# Redesigning a nanobody against 6-carboxy-5,6,7,8-tetrahydropterin synthase

The target is 6-carboxy-5,6,7,8-tetrahydropterin synthase from the Terrabacteria group.

Target sequence: MYQLVVQVSFCGAHFLRDYEGPCANLHGHNYRVEARVSGSQLDGSGMLVDFKRVKQLLEDIVCPFDHRVTNEVPPFDEMNPTAENMARFVYGRLTEAVRPLGLKVDSVGIWETEKYGAFYSPGE

Starting nanobody sequence: EVQLVESGGGLVQAGESLRLSCAASGSIFLALEVGWYRQPPGKQREGVAAIDAFDEITYAESVKGRFAISKANAKNTVYLQMNSLRPEDTAVYYCKVRLRRRDYWGQGTQVTVSS

This is the structural model for those sequences.
Amino acid sequence: MYQLVVQVSFCGAHFLRDYEGPCANLHGHNYRVEARVSGSQLDGSGMLVDFKRVKQLLEDIVCPFDHRVTNEVPPFDEMNPTAENMARFVYGRLTEAVRPLGLKVDSVGIWETEKYGAFYSPGE
Amino acid sequence: EVQLVESGGGLVQAGESLRLSCAASGSIFLALEVGWYRQPPGKQREGVAAIDAFDEITYAESVKGRFAISKANAKNTVYLQMNSLRPEDTAVYYCKVRLRRRDYWGQGTQVTVSS
Repeated sequence: MYQLVVQVSFCGAHFLRDYEGPCANLHGHNYRVEARVSGSQLDGSGMLVDFKRVKQLLEDIVCPFDHRVTNEVPPFDEMNPTAENMARFVYGRLTEAVRPLGLKVDSVGIWETEKYGAFYSPGE
Repeated sequence: EVQLVESGGGLVQAGESLRLSCAASGSIFLALEVGWYRQPPGKQREGVAAIDAFDEITYAESVKGRFAISKANAKNTVYLQMNSLRPEDTAVYYCKVRLRRRDYWGQGTQVTVSS
């Protein structure tokens, strides 16, 4: 079993609805998005997949959020754009995108700062 | 604006299967929810199956184990596989997409199950 790690970034702003605390106010982040994808079959060049291909898929998924107020971009116009919710959303979209490549998404992480991030992976 | 067009309905006998398709005119990639509803004769429209933004699936109890919803974001299409059909499944079936705080509905496709 081989695992690749791919990271992309985007800039956005958000606020949390129905929350009491500083995050209820509009604030910005330079998000770092990390995906871990795995498989067991290497190609003739000894690669699981070209990193650029996975990077492009991940960039396409996060592109709608870049330079936006995330609260204005579906589905976060109707749910709080927490790092947890964003990680789970990106996880599902990347899973669908890499399935034709025979790859599995192990986890997606969303870092709002260098220090704080949330990861999503399916249970068990 | 998203327009939805259902297909795959028809007349079948009890126990048979049908597969419904719902083609969207725009991207459903960011949809909060996609789903199928039905309106039996003389009754109100009721939920059948839905997929949320996290790919969690829910079914009405009456169809659980017999129906399967799926979607292909790349094709902007939602599907409903209906197995082991019963006369009480007879209804007009509607596709719904929740996107940008709005519900978009298809025109409906008739499914009739004879005994």

Every structure and outcome here reflects how a prediction model sees the interface, and none comes from a laboratory measurement.

## 1. F54L+D55E+L99F

Problem: In the starting design, the first baseline, CDR2 residue F54 rests on target M79, N85, R88 and F89. Binder D55 forms a salt bridge with target R93, and CDR3 residue L99 touches target P74. What does F54L+D55E+L99F do?

Solution: The combination is predicted to be very damaging, and the baseline stands. The mutant cannot be placed reliably on the target, so its contacts cannot show which replacement is responsible.

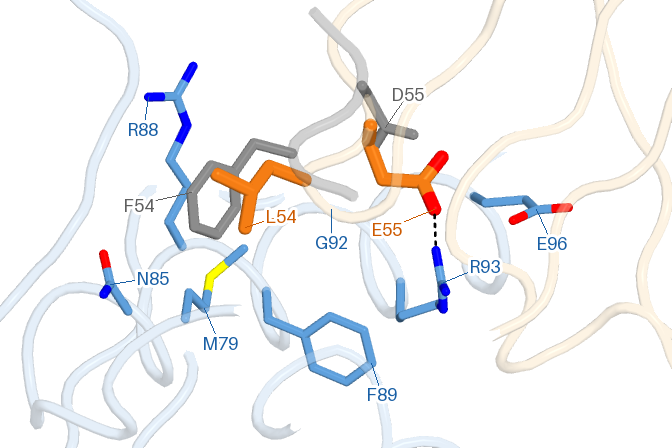
Binder F54L and D55E are shown with old side chains in gray, new ones in orange, and target residues including M79, R88, F89 and R93 in blue. In every panel, a dashed line is a polar contact in that particular model; the text goes by what most predictions agree on, which may be fewer bonds.

## 2. L30I+L32Y+R100I

Problem: In CDR1, L30 lies against target P64, P74 and F89, and L32 against target P75 and E78. CDR3 residue R100 also meets target P74. How does L30I+L32Y+R100I fare?

Solution: This set is predicted to be severely harmful and is dropped. No dependable binding arrangement emerges. All three replacements reshape the surface facing the target's rigid P74 and P75, which may adapt poorly.

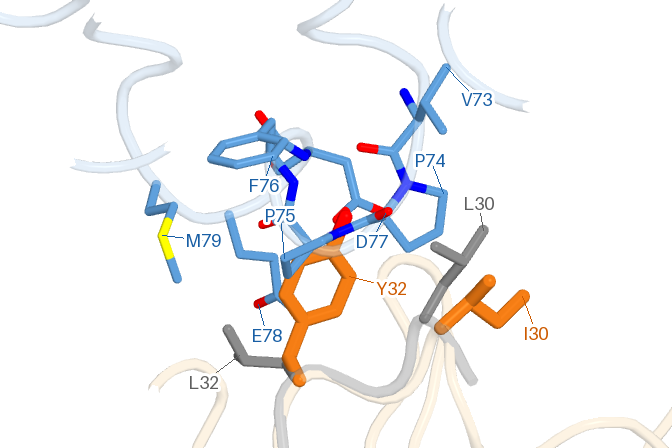
Binder L30I and L32Y are overlaid on the baseline pose beside target P74, P75 and E78.

## 3. A53I

Problem: CDR2 residue A53 touches target P75 and makes a backbone hydrogen bond to target R93. What follows from A53I?

Solution: Isoleucine is predicted to be highly damaging, so alanine stays. The nanobody's position becomes uncertain. A bulky, branched side chain probably cannot fit where the backbone approaches the target so closely.

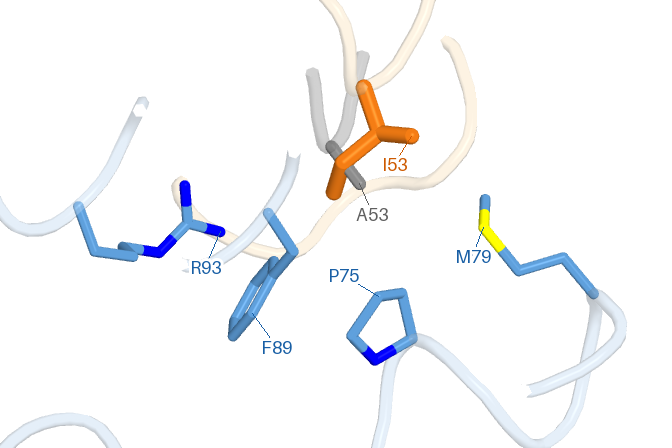
Binder A53I appears among target P75, M79, F89 and R93.

## 4. R100L

Problem: Binder R100 leans on target P74 without forming a salt bridge. What is the effect of R100L?

Solution: The mutant is set aside, as leucine is predicted to be very harmful. No convincing complex is found. Leucine could in principle pack against proline too, so that contact alone does not explain the preference for arginine.

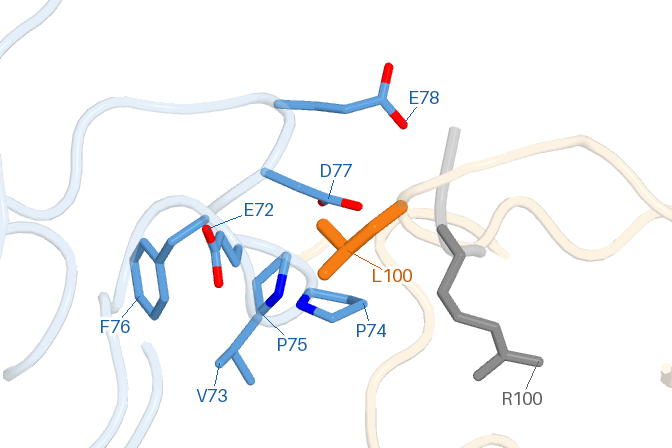
Binder R100L is superimposed on the baseline pose near target V73, P74 and P75.

## 5. F54L+E56I+R101P

Problem: Binder F54 covers target M79, N85, R88 and F89, while binder E56 forms a salt bridge with that same R88. CDR3 residue R101 touches target D77 and E78, hydrogen-bonds to the D77 backbone and lies near the target's like-charged R17. What happens with F54L+E56I+R101P?

Solution: Together they are predicted to be severely damaging, and the baseline is unchanged. The docking is unreliable. Isoleucine cannot keep the salt bridge and proline may distort CDR3, but neither effect is isolated.

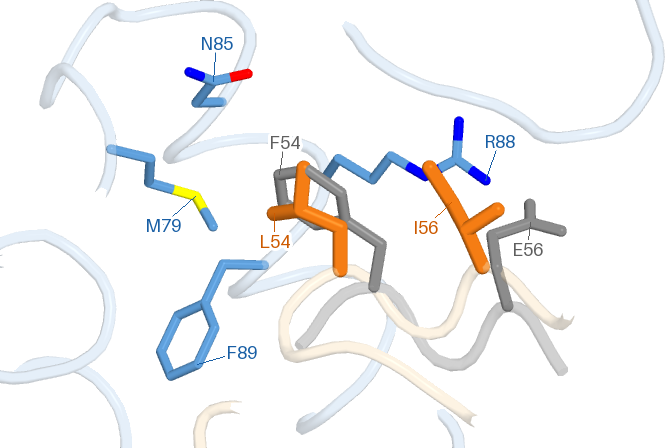
Binder F54L and E56I are drawn with target M79, N85, R88 and F89.

## 6. L30I+A53Y+F54Y

Problem: Binder L30 and F54 both touch target F89 as part of their packing, and binder A53 sits against target P75. How does L30I+A53Y+F54Y compare with the baseline?

Solution: Predicted to be very harmful, the trio is discarded. It yields no trustworthy pose. Given the result for A53I, crowding by tyrosine at position 53 is plausible, though the other replacements may contribute.

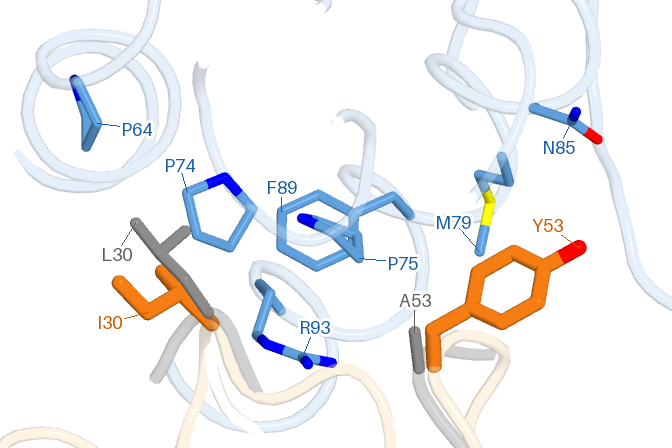
Binder A53Y and L30I are laid over the baseline pose with target P64, P74, P75 and F89.

## 7. F29W+L30Y+E56D

Problem: CDR1 residue F29 touches target I61 and R93, with a backbone hydrogen bond to the latter. Binder L30 contacts target P64, P74 and F89, and binder E56 packs and pairs with target R88. What does F29W+L30Y+E56D bring?

Solution: This mutant is predicted to be advantageous and becomes the baseline. Y30 keeps the leucine's partners, reaches target F65 and hydrogen-bonds to the backbone of target I61. W29 leaves I61 but keeps both interactions with R93, D56 retains the salt bridge, and binder A53 gains contact with target F89. Tyrosine may suit this site by offering a ring to the nonpolar patch and a hydroxyl to the backbone, although the gain belongs to the three replacements jointly.

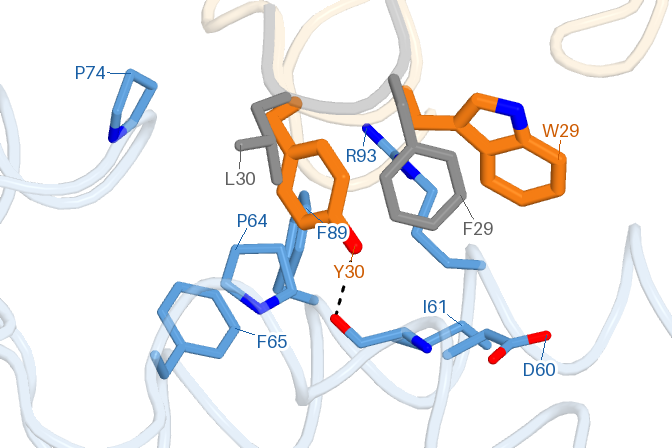
Binder L30Y and F29W are shown with target I61, P64, F65, F89 and R93.

## 8. A53M

Problem: Binder A53 now nestles against target P75 and F89, still bonded through its backbone to target R93. What does A53M do here?

Solution: Methionine is predicted to be highly harmful and is not adopted. The mutant has no well-defined placement. Since this flexible chain fails as isoleucine does, size seems a likelier obstacle than branching.

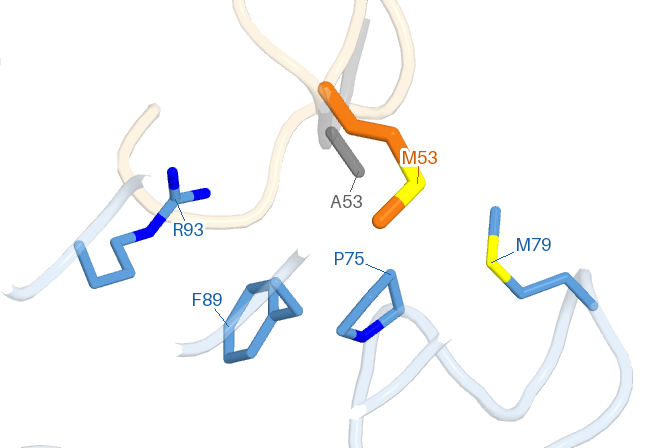
Binder A53M is pictured beside target P75, M79, F89 and R93.

## 9. D55Q+D56V+R101F

Problem: Binder D55 and D56 form salt bridges with target R93 and R88, respectively, and binder R101 lies along target D77 and E78. What comes of D55Q+D56V+R101F?

Solution: The baseline remains, because the set is predicted to be very damaging. No credible complex results. Removing three charges that each face oppositely charged target residues probably erodes the electrostatic match, though their individual shares are unknown.

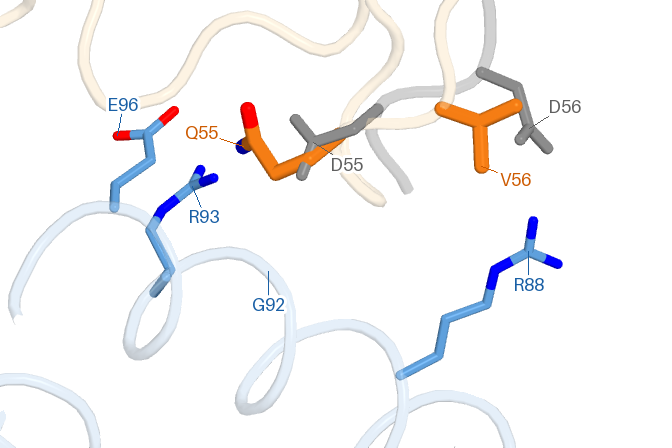
Binder D55Q and D56V appear with target R88, G92, R93 and E96.

## 10. L32H+F54Y+D55T

Problem: Binder L32 touches target E78, binder F54 meets target M79, N85, R88 and F89, and binder D55 pairs with target R93. How does L32H+F54Y+D55T turn out?

Solution: These replacements are predicted to be severely harmful, and none is kept. The binding geometry is unresolved. Threonine lacks the charge for a salt bridge, and added polarity at 32 and 54 could also disturb packing.

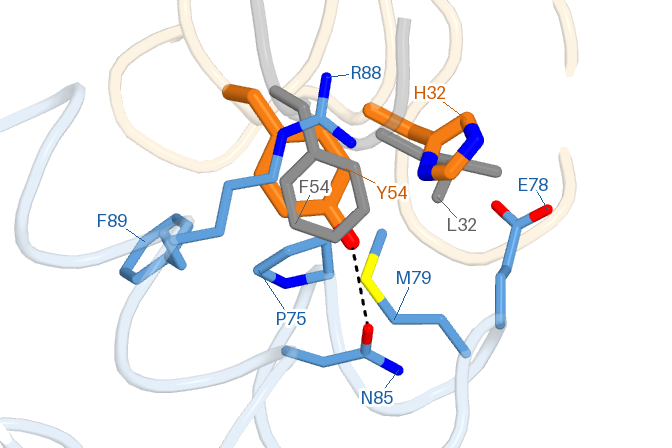
Binder F54Y and L32H are drawn near target E78, M79, R88 and F89.

## 11. A53L+R100N+R101L

Problem: Binder A53 fits against target P75 and F89. In CDR3, R100 contacts target P74, and R101 contacts target D77 and E78. What is expected of A53L+R100N+R101L?

Solution: The mutant is rejected, its changes predicted to be highly damaging. It cannot be positioned with any certainty. Enlarging A53 and replacing R100 have each failed alone with other side chains, so either could account for this.

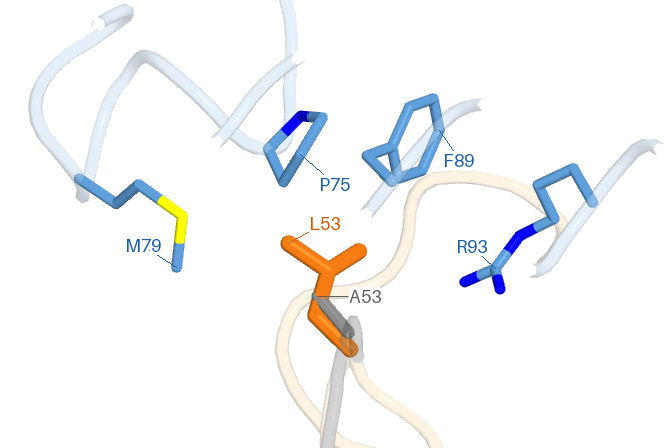
Binder A53L is shown among target P75, M79, F89 and R93.

## 12. R98N

Problem: CDR3 residue R98 makes a salt bridge with E78 on a target helix. What happens with R98N?

Solution: Asparagine is predicted to be very harmful, so arginine is retained. No reliable pose is found. A short, neutral amide presumably has neither the reach nor the charge to engage the glutamate.

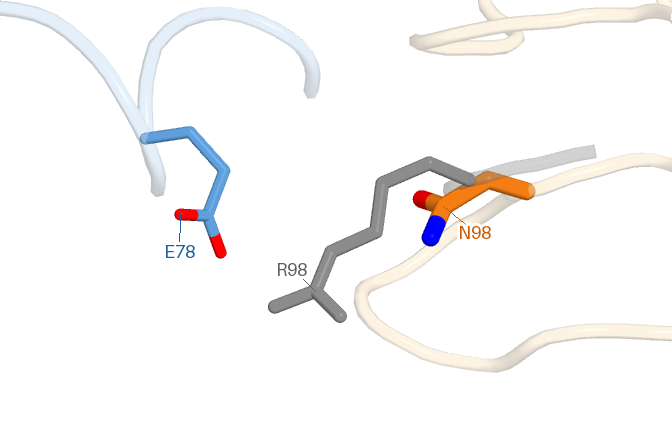
Binder R98N is pictured with target E78.

## 13. R98W

Problem: R98W puts a large aromatic side chain in place of the binder arginine that pairs with target E78. How does it fare?

Solution: Tryptophan is likewise predicted to be severely damaging, and R98 stays. The complex is again ill-defined. The failure of both a small and a large neutral residue suggests that positive charge is what counts here.

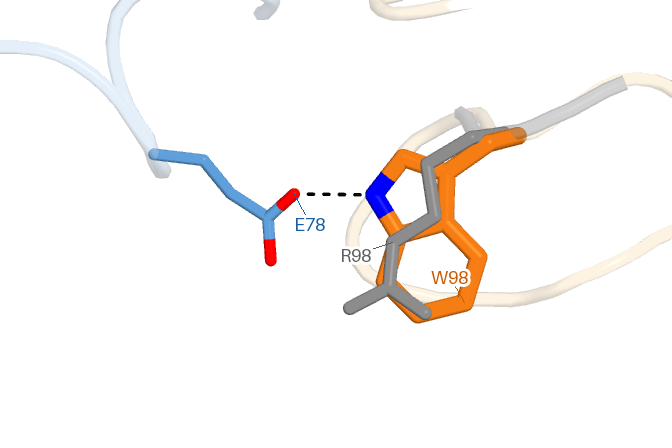
Binder R98W is drawn alongside target E78.

## 14. F54L

Problem: Binder F54 still sits on target M79, N85, R88 and F89. What does F54L do by itself?

Solution: Alone, it is predicted to be helpful, and it joins F29W+L30Y+E56D in the baseline. L54 gives up target N85, keeps the other partners and adds a backbone hydrogen bond to target R88. Binder Y30 now reaches target P75, and framework residue A74 makes a backbone hydrogen bond to target E96. The smaller hydrophobic side chain may let the nanobody settle closer. Mutants 1 and 5 therefore probably suffer from their other replacements, although they also start from a different baseline.

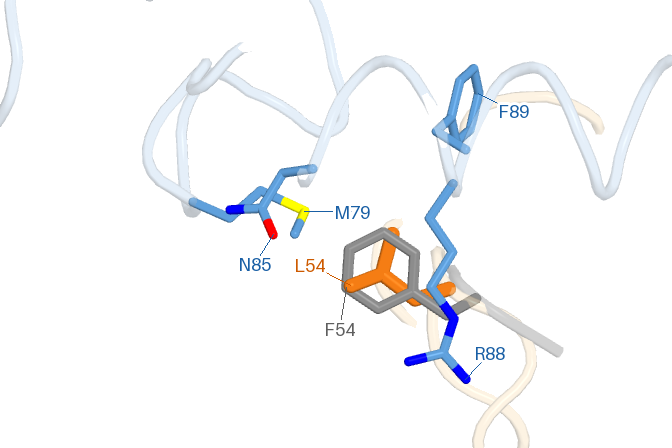
Binder F54L appears beside target M79, N85, R88 and F89.

## 15. A53M+L54V+D56Q

Problem: Within CDR2, A53 touches target P75 and F89, L54 rests on target M79, R88 and F89, and D56 pairs with target R88. What results from A53M+L54V+D56Q?

Solution: The combination is predicted to be very damaging and is not carried forward. Its placement is uncertain. A53M, already harmful alone, may be sufficient cause, with shorter valine and the missing negative charge as possible further costs.

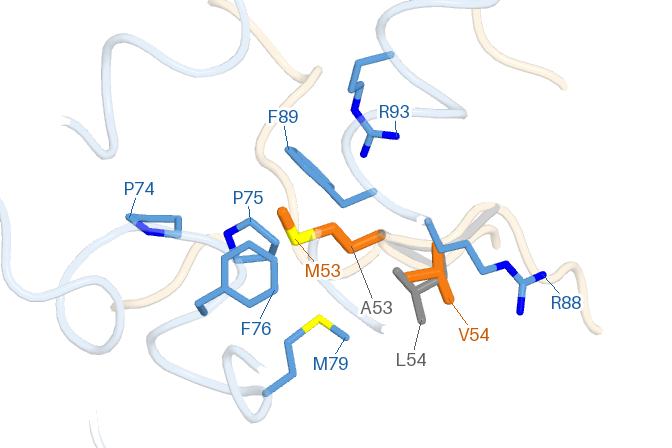
Binder A53M and L54V are overlaid on the baseline pose near target P75, M79, R88 and F89.

## 16. D55F

Problem: Binder D55 holds a salt bridge with target R93. What is the effect of D55F?

Solution: Phenylalanine is predicted to be highly harmful, so aspartate remains. F55 does lie against target G92, R93 and E96, and binder R101 gains a backbone hydrogen bond to target E78. However, the salt bridge disappears, and binder Y30 loses its hydrogen bond to target I61 and its contacts with target F65 and P75. The new packing apparently cannot repay the lost charge pair and the disturbance to CDR1.

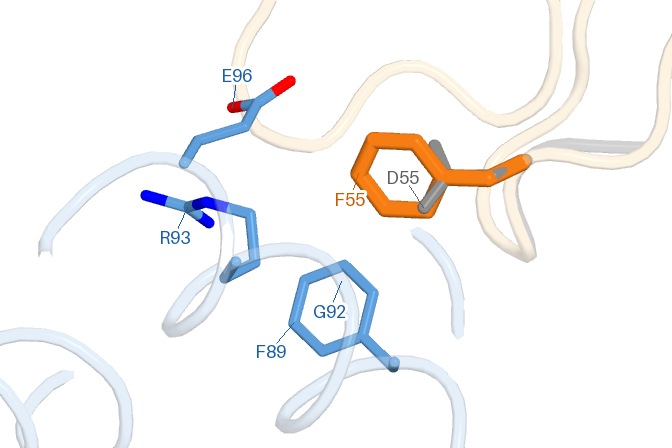
Binder D55F is shown with target F89, G92, R93 and E96.

## What the target wants from a binder

The best design overall is mutant 14, which carries F29W+L30Y+F54L+E56D. These replacements are predicted to be advantageous relative to the start, and the interface is modelled with confidence.

Final sequence: EVQLVESGGGLVQAGESLRLSCAASGSIWYALEVGWYRQPPGKQREGVAAIDALDDITYAESVKGRFAISKANAKNTVYLQMNSLRPEDTAVYYCKVRLRRRDYWGQGTQVTVSS

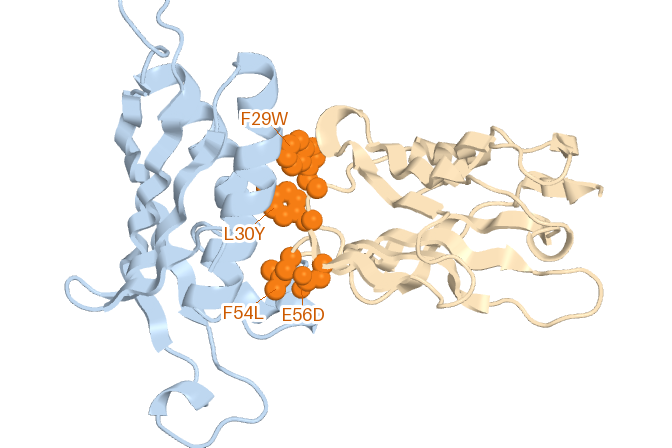
The whole final complex shows the target in pale blue, the binder in pale orange and the side chains that differ from the start as orange spheres.

The predictions favor closely fitted packing on the target's nonpolar P64, F65, P74, P75, M79 and F89. On the binder, that means a tiny alanine at 53, leucine over phenylalanine at 54, and tyrosine at 30, which in the final model hydrogen-bonds to the backbone of target D60 and I61. Y30 is supported only in company with W29 and D56.

Around this patch they favor complementary charges: binder D55 with target R93, binder D56 with target R88, and binder R98 with target E78. Backbone hydrogen bonds also tie binder W29 and A53 to target R93, and framework N73 and A74 to target E96.

The predictions argue against enlarging binder A53, removing the charge of D55 or R98, or exchanging R100 for leucine. Binder L32, L99 and R101 change only within unsuccessful combinations, as does the charge at 56, so keeping them is prudent but their individual needs remain unsettled.